# Swaps in a nanobody against a Vibrio harveyi group protein

Target, a CO dehydrogenase flavoprotein C-terminal domain-containing protein: MIFTYNDGFYKLARITGPCHNLLCIKLSNVSVDNIIMTPVGAEQPENITADEVHKQVIEGLQYINEHFPLKFHVSEVQYLPSDTYSRNVYRKLIIEIARRILLESTD

Starting nanobody (VHH), numbered sequentially along its chain: QVQLVESGGGLVQAGDSLRLSCAASGRSFRAGYMGWFRQAPGKERERVASIIVLSGSTDYADSVKGRFTISRDNAKRTLYLQMNTLKPEDTAVYYCAALDASFRDYWGQGTQVTVSS

Modelled complex:
Amino acid sequence: MIFTYNDGFYKLARITGPCHNLLCIKLSNVSVDNIIMTPVGAEQPENITADEVHKQVIEGLQYINEHFPLKFHVSEVQYLPSDTYSRNVYRKLIIEIARRILLESTD
Amino acid sequence: QVQLVESGGGLVQAGDSLRLSCAASGRSFRAGYMGWFRQAPGKERERVASIIVLSGSTDYADSVKGRFTISRDNAKRTLYLQMNTLKPEDTAVYYCAALDASFRDYWGQGTQVTVSS
């Protein structure tokens, strides 16, 4: 997986054989009721929708934020409509982004 | 095994400044999301300030914005809270907290800050 931070976005790409999935997120200091969803890259084919990515990101954030005191809030999401369909890959990607954020503070 | 240790608390007068420090006892401790919390007598513990180390992004409770500054010395692995223009309502036990990559929270024992009028 390829993890980068630029332009205020944490970006994680997963490529496994013919499968590819991209998630980019911008964090917020406060809970956001309406996450901005932005398609990027190739317009076709539309294999994954904003609503499906949003649902999976929310599920991942609920897992990450299950325990008080420090919580992750997302204000913006970028995704690639031509990504490989999966029911849970974006849930896994947001969790892994959070893990990588937490690991890069060391030393 | 890993302990967070706060220091720098004390008794001061309204309008004074204090600087709190928080250090980990273990050398290998990794926590990319840290914060300060406080608890006054008879009140629930509340978040005062937090920082995401990778981006430097900070957040503050409304009651302390403009008066308190959170920071991290990454070389020393020390979290700071600079508290300026202290008020009697800032009186509390202040706790350092951190979140690790397994989403486990760690807490210090607390340091007392008392602000007299």

The site combined helices, strands and loops. Binder Phe103 in CDR3 lay against target helix residues Tyr63, Ile64, Ile95, Ala98, Arg99 and Leu102. CDR1 met target Leu102, Leu103 and the Leu70–Phe72 loop, while CDR2 reached target Phe3, Tyr5, Tyr10, Asn29 and Ile101. Framework residues Phe37 and Trp107 rested on target Pro69.

All structures and changes in binding were computed, and none was confirmed by measurement.

## F29S

Judged against the starting design, the F29S variant's predicted hold was far looser. Binder Phe29 in CDR1 had no steady target contact, and the variant could not be placed reliably. Lost contacts therefore did not explain the result.

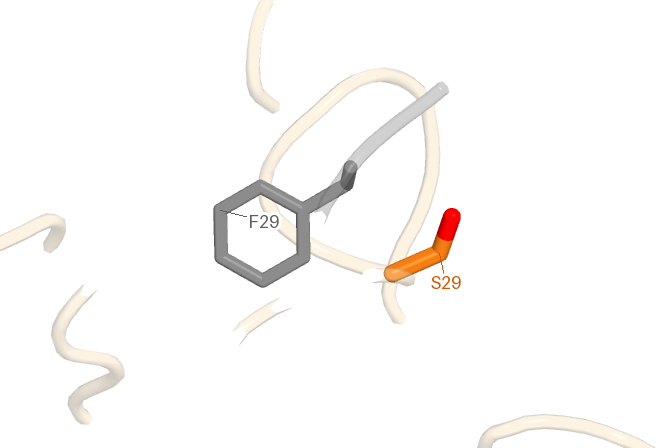
F29S, with the old side chain gray and the new one orange; target residues, blue in other close-ups, are too distant to appear. Throughout, dashed lines are the polar contacts of just the one model drawn; the text counts only contacts that most of the models share.

## G32Q/D59E

G32Q/D59E left predicted affinity greatly diminished versus the running best. Binder Gly32 had formed a backbone hydrogen bond with target Leu102, and binder Asp59 had touched target Asn29. No dependable pose emerged. Glutamine may have crowded the close approach of the backbones, though neither swap was isolated.

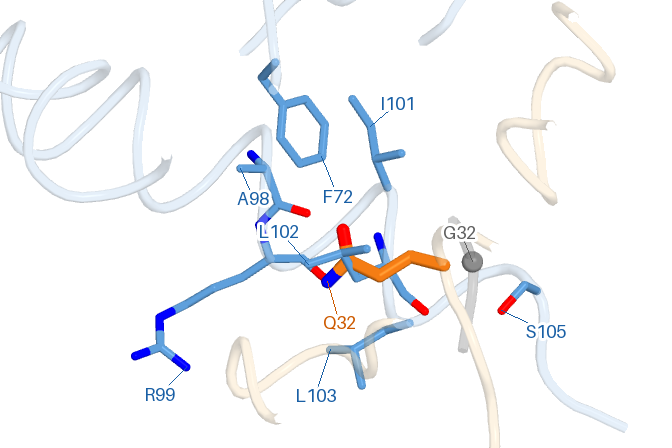
G32Q overlaid on the earlier pose, near target Phe72, Ile101 and Leu102.

## A97I

Modelled binding after A97I was much weaker. Binder Ala97, at the base of CDR3, had only grazed target Pro69 and Leu70, and the variant's placement was uncertain. A branched side chain may have been too bulky there.

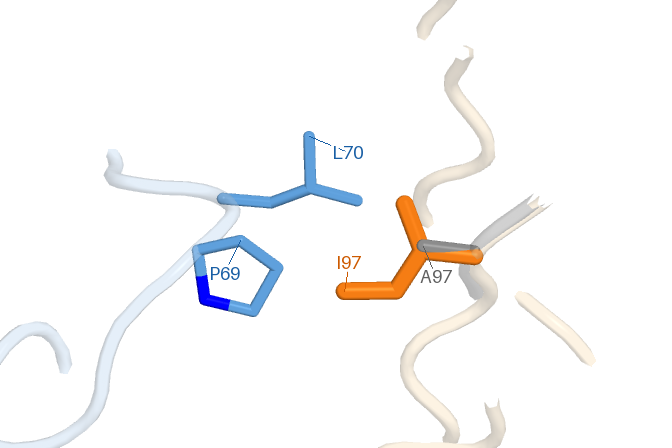
A97I overlaid on the earlier pose, beside target Pro69 and Leu70.

## R30S

Binding to the target after R30S was sharply reduced in the prediction. Binder Arg30 had leaned on target Leu103, and the serine variant found no convincing pose. Arginine's long aliphatic stem can pack against leucine, which may have mattered in this version of CDR1.

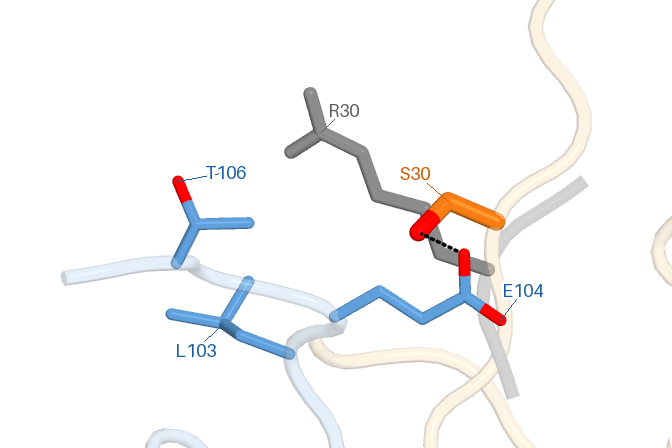
R30S with target Leu103, Glu104 and Thr106.

## A31G

Predicted binding after A31G was better than that of the running best, and the swap was carried forward. Binder Ala31 had brushed target Leu102; glycine kept that touch and also brushed target Glu104. So small a change explained little, but glycine's backbone freedom may have let CDR1 settle more comfortably.

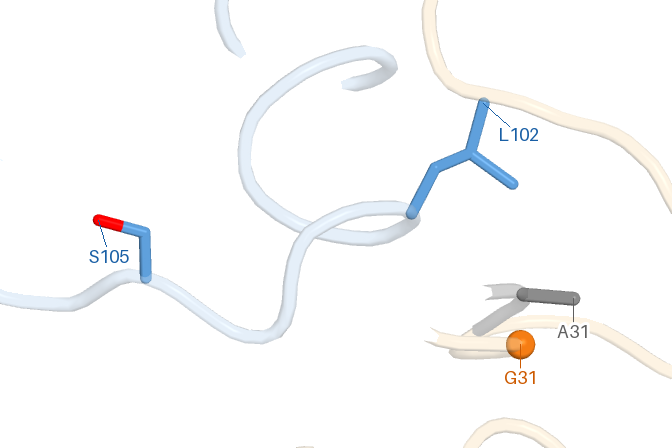
A31G with target Leu102 and Ser105.

## F29S/R30S

Judged against the running best, the F29S/R30S variant's modelled hold was firmer, and both swaps were kept alongside A31G. Binder Ser29 lightly touched target Leu103, where phenylalanine had made no steady contact, and binder position 30 shifted from target Leu103 to Leu102.

Binder Gly31 gained a backbone hydrogen bond with target Leu102. Binder Tyr33 and Leu54 picked up packing on target Lys71 and Glu104, respectively, while binder Asp59 lost a hydrogen bond to target Asn29.

Each serine had fared badly alone beside Ala31. Smaller residues may have let the loop approach the target's backbone, but whether this required Gly31, the paired serines or both remained open.

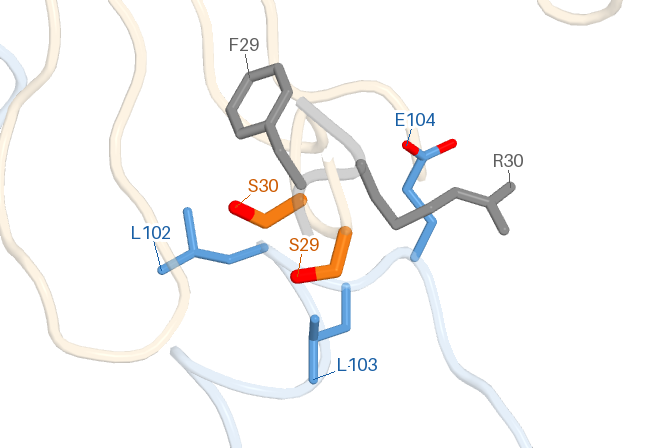
F29S/R30S with target Leu102, Leu103 and Glu104.

## G31V/Y33R

G31V/Y33R left computed affinity far below the running best. Binder Gly31 had bonded to the backbone of target Leu102. Binder Tyr33 had covered target Leu70, Lys71, Phe72 and Leu102 and hydrogen-bonded to that lysine's backbone. The variant had no reliable pose. Valine may have strained the loop, or arginine may have suited the largely nonpolar patch poorly.

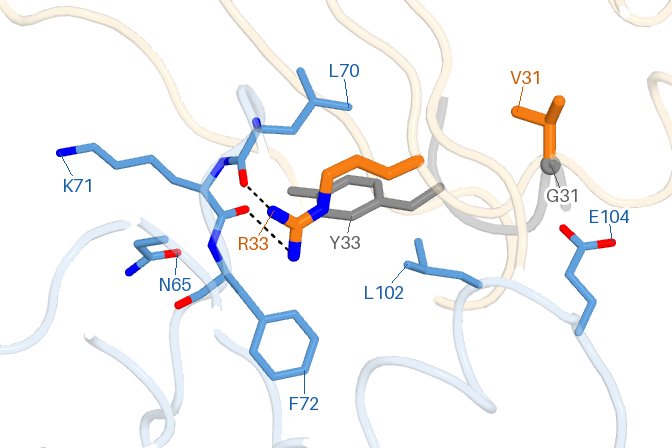
G31V/Y33R with target Leu70, Lys71, Phe72 and Leu102.

## G31I/L54I

Binding after G31I/L54I was predicted to be much weaker. Binder Leu54 had nestled among target Phe3, Tyr10, Ile101, Glu104 and Thr106, with binder Gly31 bonded to target Leu102. The new complex was poorly defined. Isoleucine branches next to the backbone and could have distorted either loop.

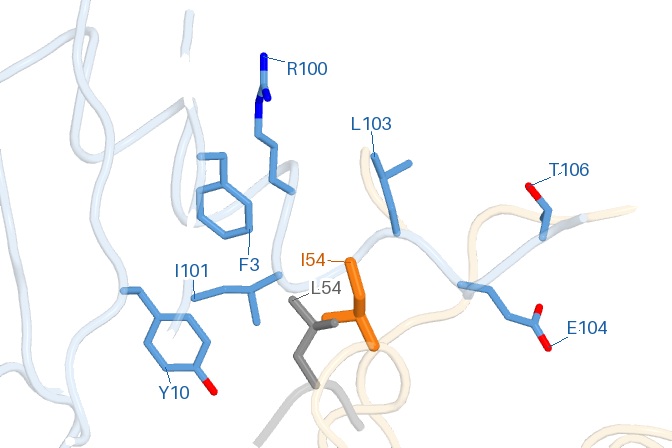
L54I with target Phe3, Tyr10, Ile101 and Glu104.

## Y33V

Expected binding after Y33V was greatly reduced. Valine removed the ring that had spanned target Leu70, Lys71, Phe72 and Leu102, along with the hydroxyl, and no trustworthy pose remained. This lone swap suggested that a small hydrophobic residue could not replace tyrosine's reach and hydrogen bonding.

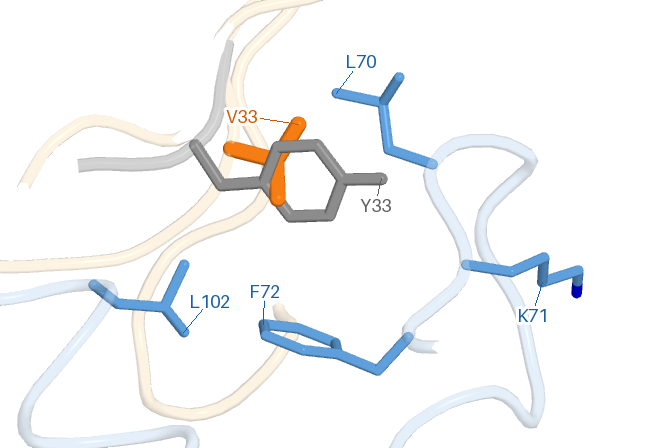
Y33V overlaid on the earlier pose, near target Leu70, Lys71, Phe72 and Leu102.

## I52V/T58I

Computed binding after I52V/T58I was far worse than that of the running best. In CDR2, Val52 kept isoleucine's light touches on target Tyr10 and Ile101 but no longer reached target Leu27. Binder position 58 grazed target Asn29 before and after. These modest changes did not account for so large a drop.

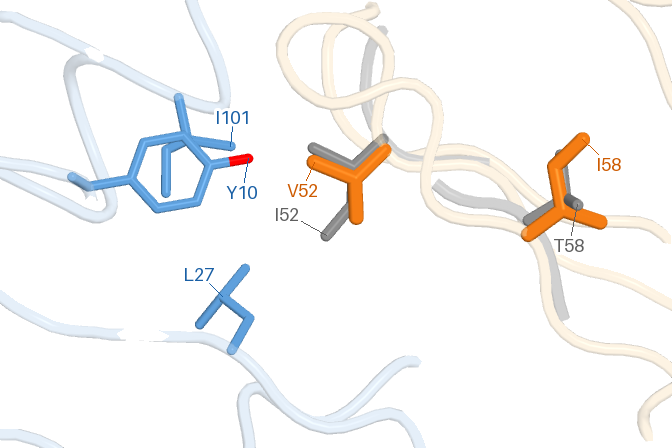
I52V/T58I with target Tyr10, Leu27 and Ile101.

## S29R/I52P

Against the running best, the S29R/I52P variant's predicted hold was far looser. Binder Ser29 had skimmed target Leu103, and binder Ile52 had skimmed target Tyr10, Leu27 and Ile101. The variant could not be positioned with confidence. Proline may have disrupted the CDR2 backbone, though arginine could also have disturbed CDR1.

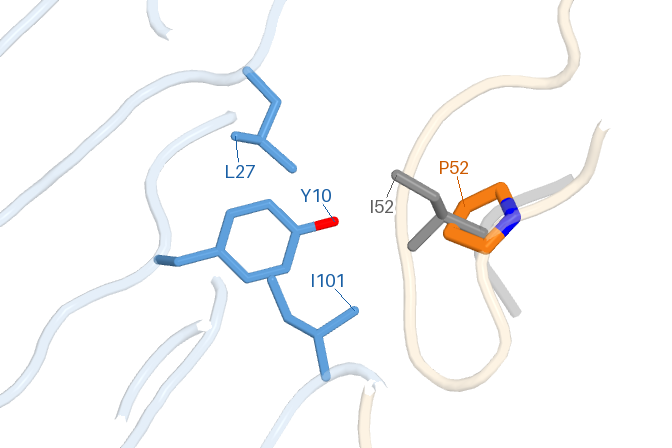
I52P overlaid on the earlier pose, near target Tyr10, Leu27 and Ile101.

## V53I/F103V

With V53I/F103V, modelled affinity fell far below the running best. Binder Val53 had rested on target Glu104, and binder Phe103 had covered the helical patch around target Tyr63, Ile64 and Leu102. No clear pose resulted. Valine was probably too small for that patch, but the effect of V53I was not separated.

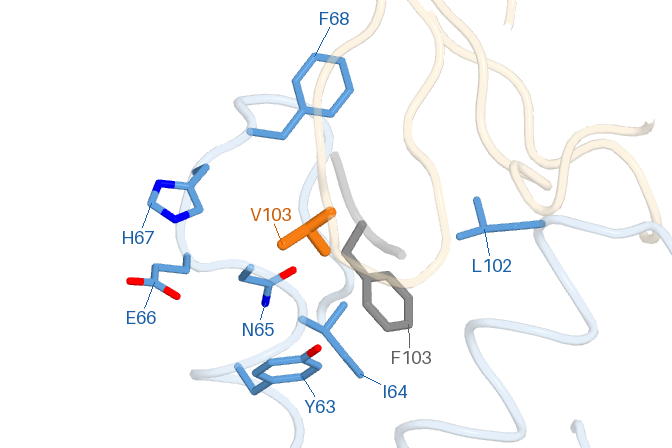
F103V overlaid on the earlier pose, near target Tyr63, Ile64 and Leu102.

## A98P

Predicted binding after A98P was much weaker. Binder Ala98 had made no lasting target contact, yet the variant lacked a credible pose. Proline restricts the backbone and removes an amide hydrogen, so it may have misdirected CDR3.

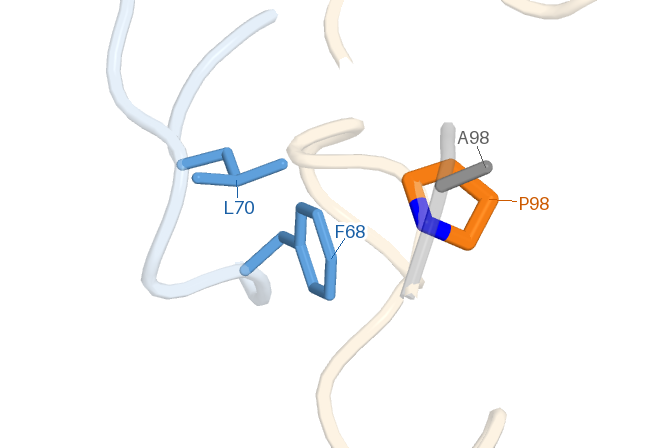
A98P overlaid on the earlier pose, beside target Phe68 and Leu70.

## G32N/L99Y

Binding to the target after G32N/L99Y was computed to be sharply reduced. Binder Gly32 and Leu99 had both engaged target Leu102, through a backbone hydrogen bond and packing, respectively. The variant's placement was unresolved, and either larger side chain could have crowded that leucine.

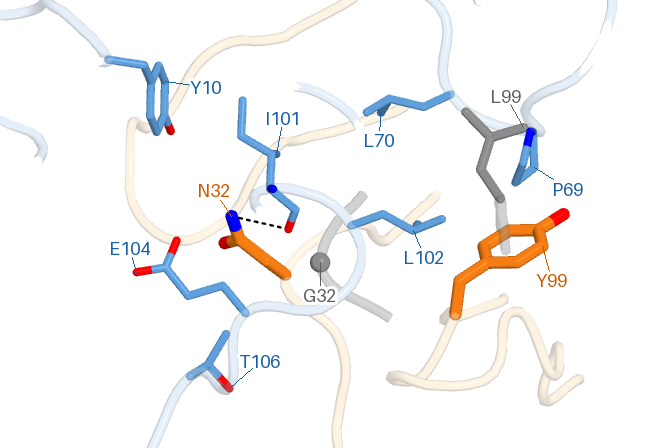
G32N/L99Y with target Pro69, Leu70, Ile101 and Leu102.

## L99G/F103G

Expected binding after L99G/F103G was far worse than that of the running best. Binder Leu99 and Phe103 had shared target Leu102, with the ring extending across the neighboring helical surface. No convincing pose survived. The glycines removed nonpolar packing surface and may also have loosened CDR3.

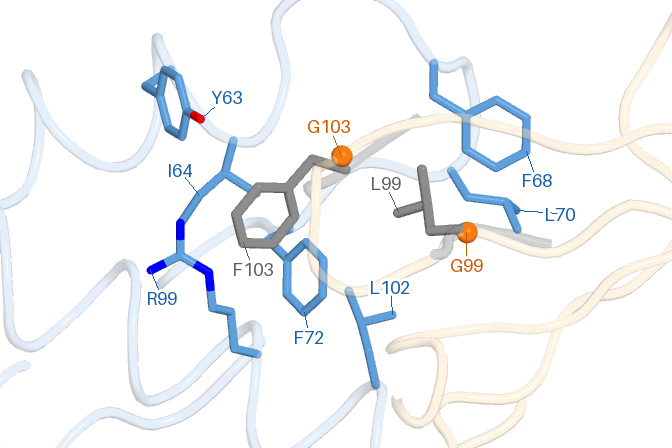
L99G/F103G overlaid on the earlier pose, near target Tyr63, Ile64, Arg99 and Leu102.

## G32E/D59N

Judged against the running best, the G32E/D59N variant's modelled hold was far looser. Binder Gly32 had bonded to target Leu102 and binder Asp59 had lain against target Asn29; the variant could not be placed reliably. Crowding at binder position 32 was again plausible, although glycine was never replaced there alone.

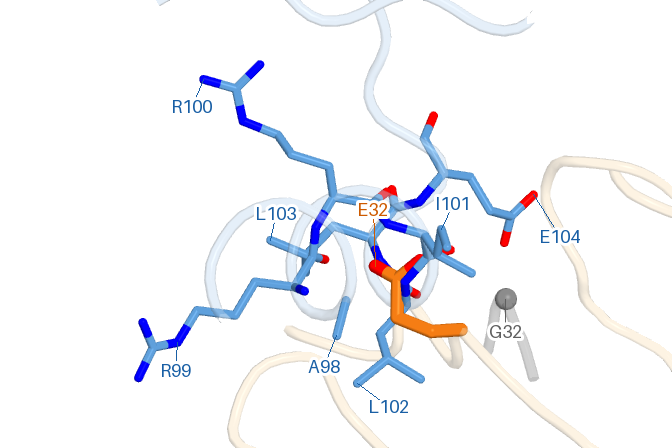
G32E overlaid on the earlier pose, near target Ile101, Leu102 and Leu103.

## The final design and what the target wants

The best design carried F29S/R30S/A31G and was predicted to bind far better than the start, with a confidently modelled interface.

Final sequence: QVQLVESGGGLVQAGDSLRLSCAASGRSSSGGYMGWFRQAPGKERERVASIIVLSGSTDYADSVKGRFTISRDNAKRTLYLQMNTLKPEDTAVYYCAALDASFRDYWGQGTQVTVSS

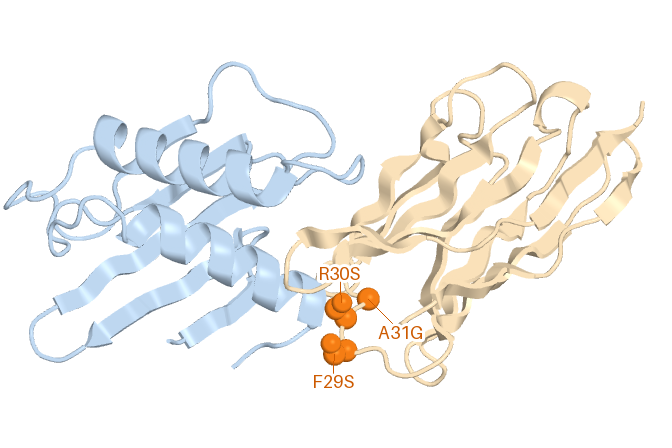
The final complex, with the target pale blue, the binder pale orange and side chains that differ from the start as orange spheres.

The predictions favored a binder built around target Leu102. In CDR1, that meant Ser29, Ser30 and Gly31 taken together, with Gly31 and Gly32 hydrogen-bonding to the leucine's backbone. They also favored keeping aromatic residues at binder Tyr33, on the target's Leu70–Phe72 loop, and at binder Phe103, on the helical patch, although only the tyrosine was tested alone.

Binder Leu54 and Leu99 supplied further nonpolar packing, as did framework Phe37 and Trp107 on target Pro69. Binder Ser55 hydrogen-bonded to target Tyr10, and framework Arg72 and Arg77 formed salt bridges with target Glu104. The serine and these framework residues were never varied.

The predictions disfavored isoleucine at binder position 97, proline at 98 and valine at 33. On the evidence of paired swaps, they also argued against adding bulk at binder positions 31 and 32, shrinking 103, or replacing Ile52 or Leu99.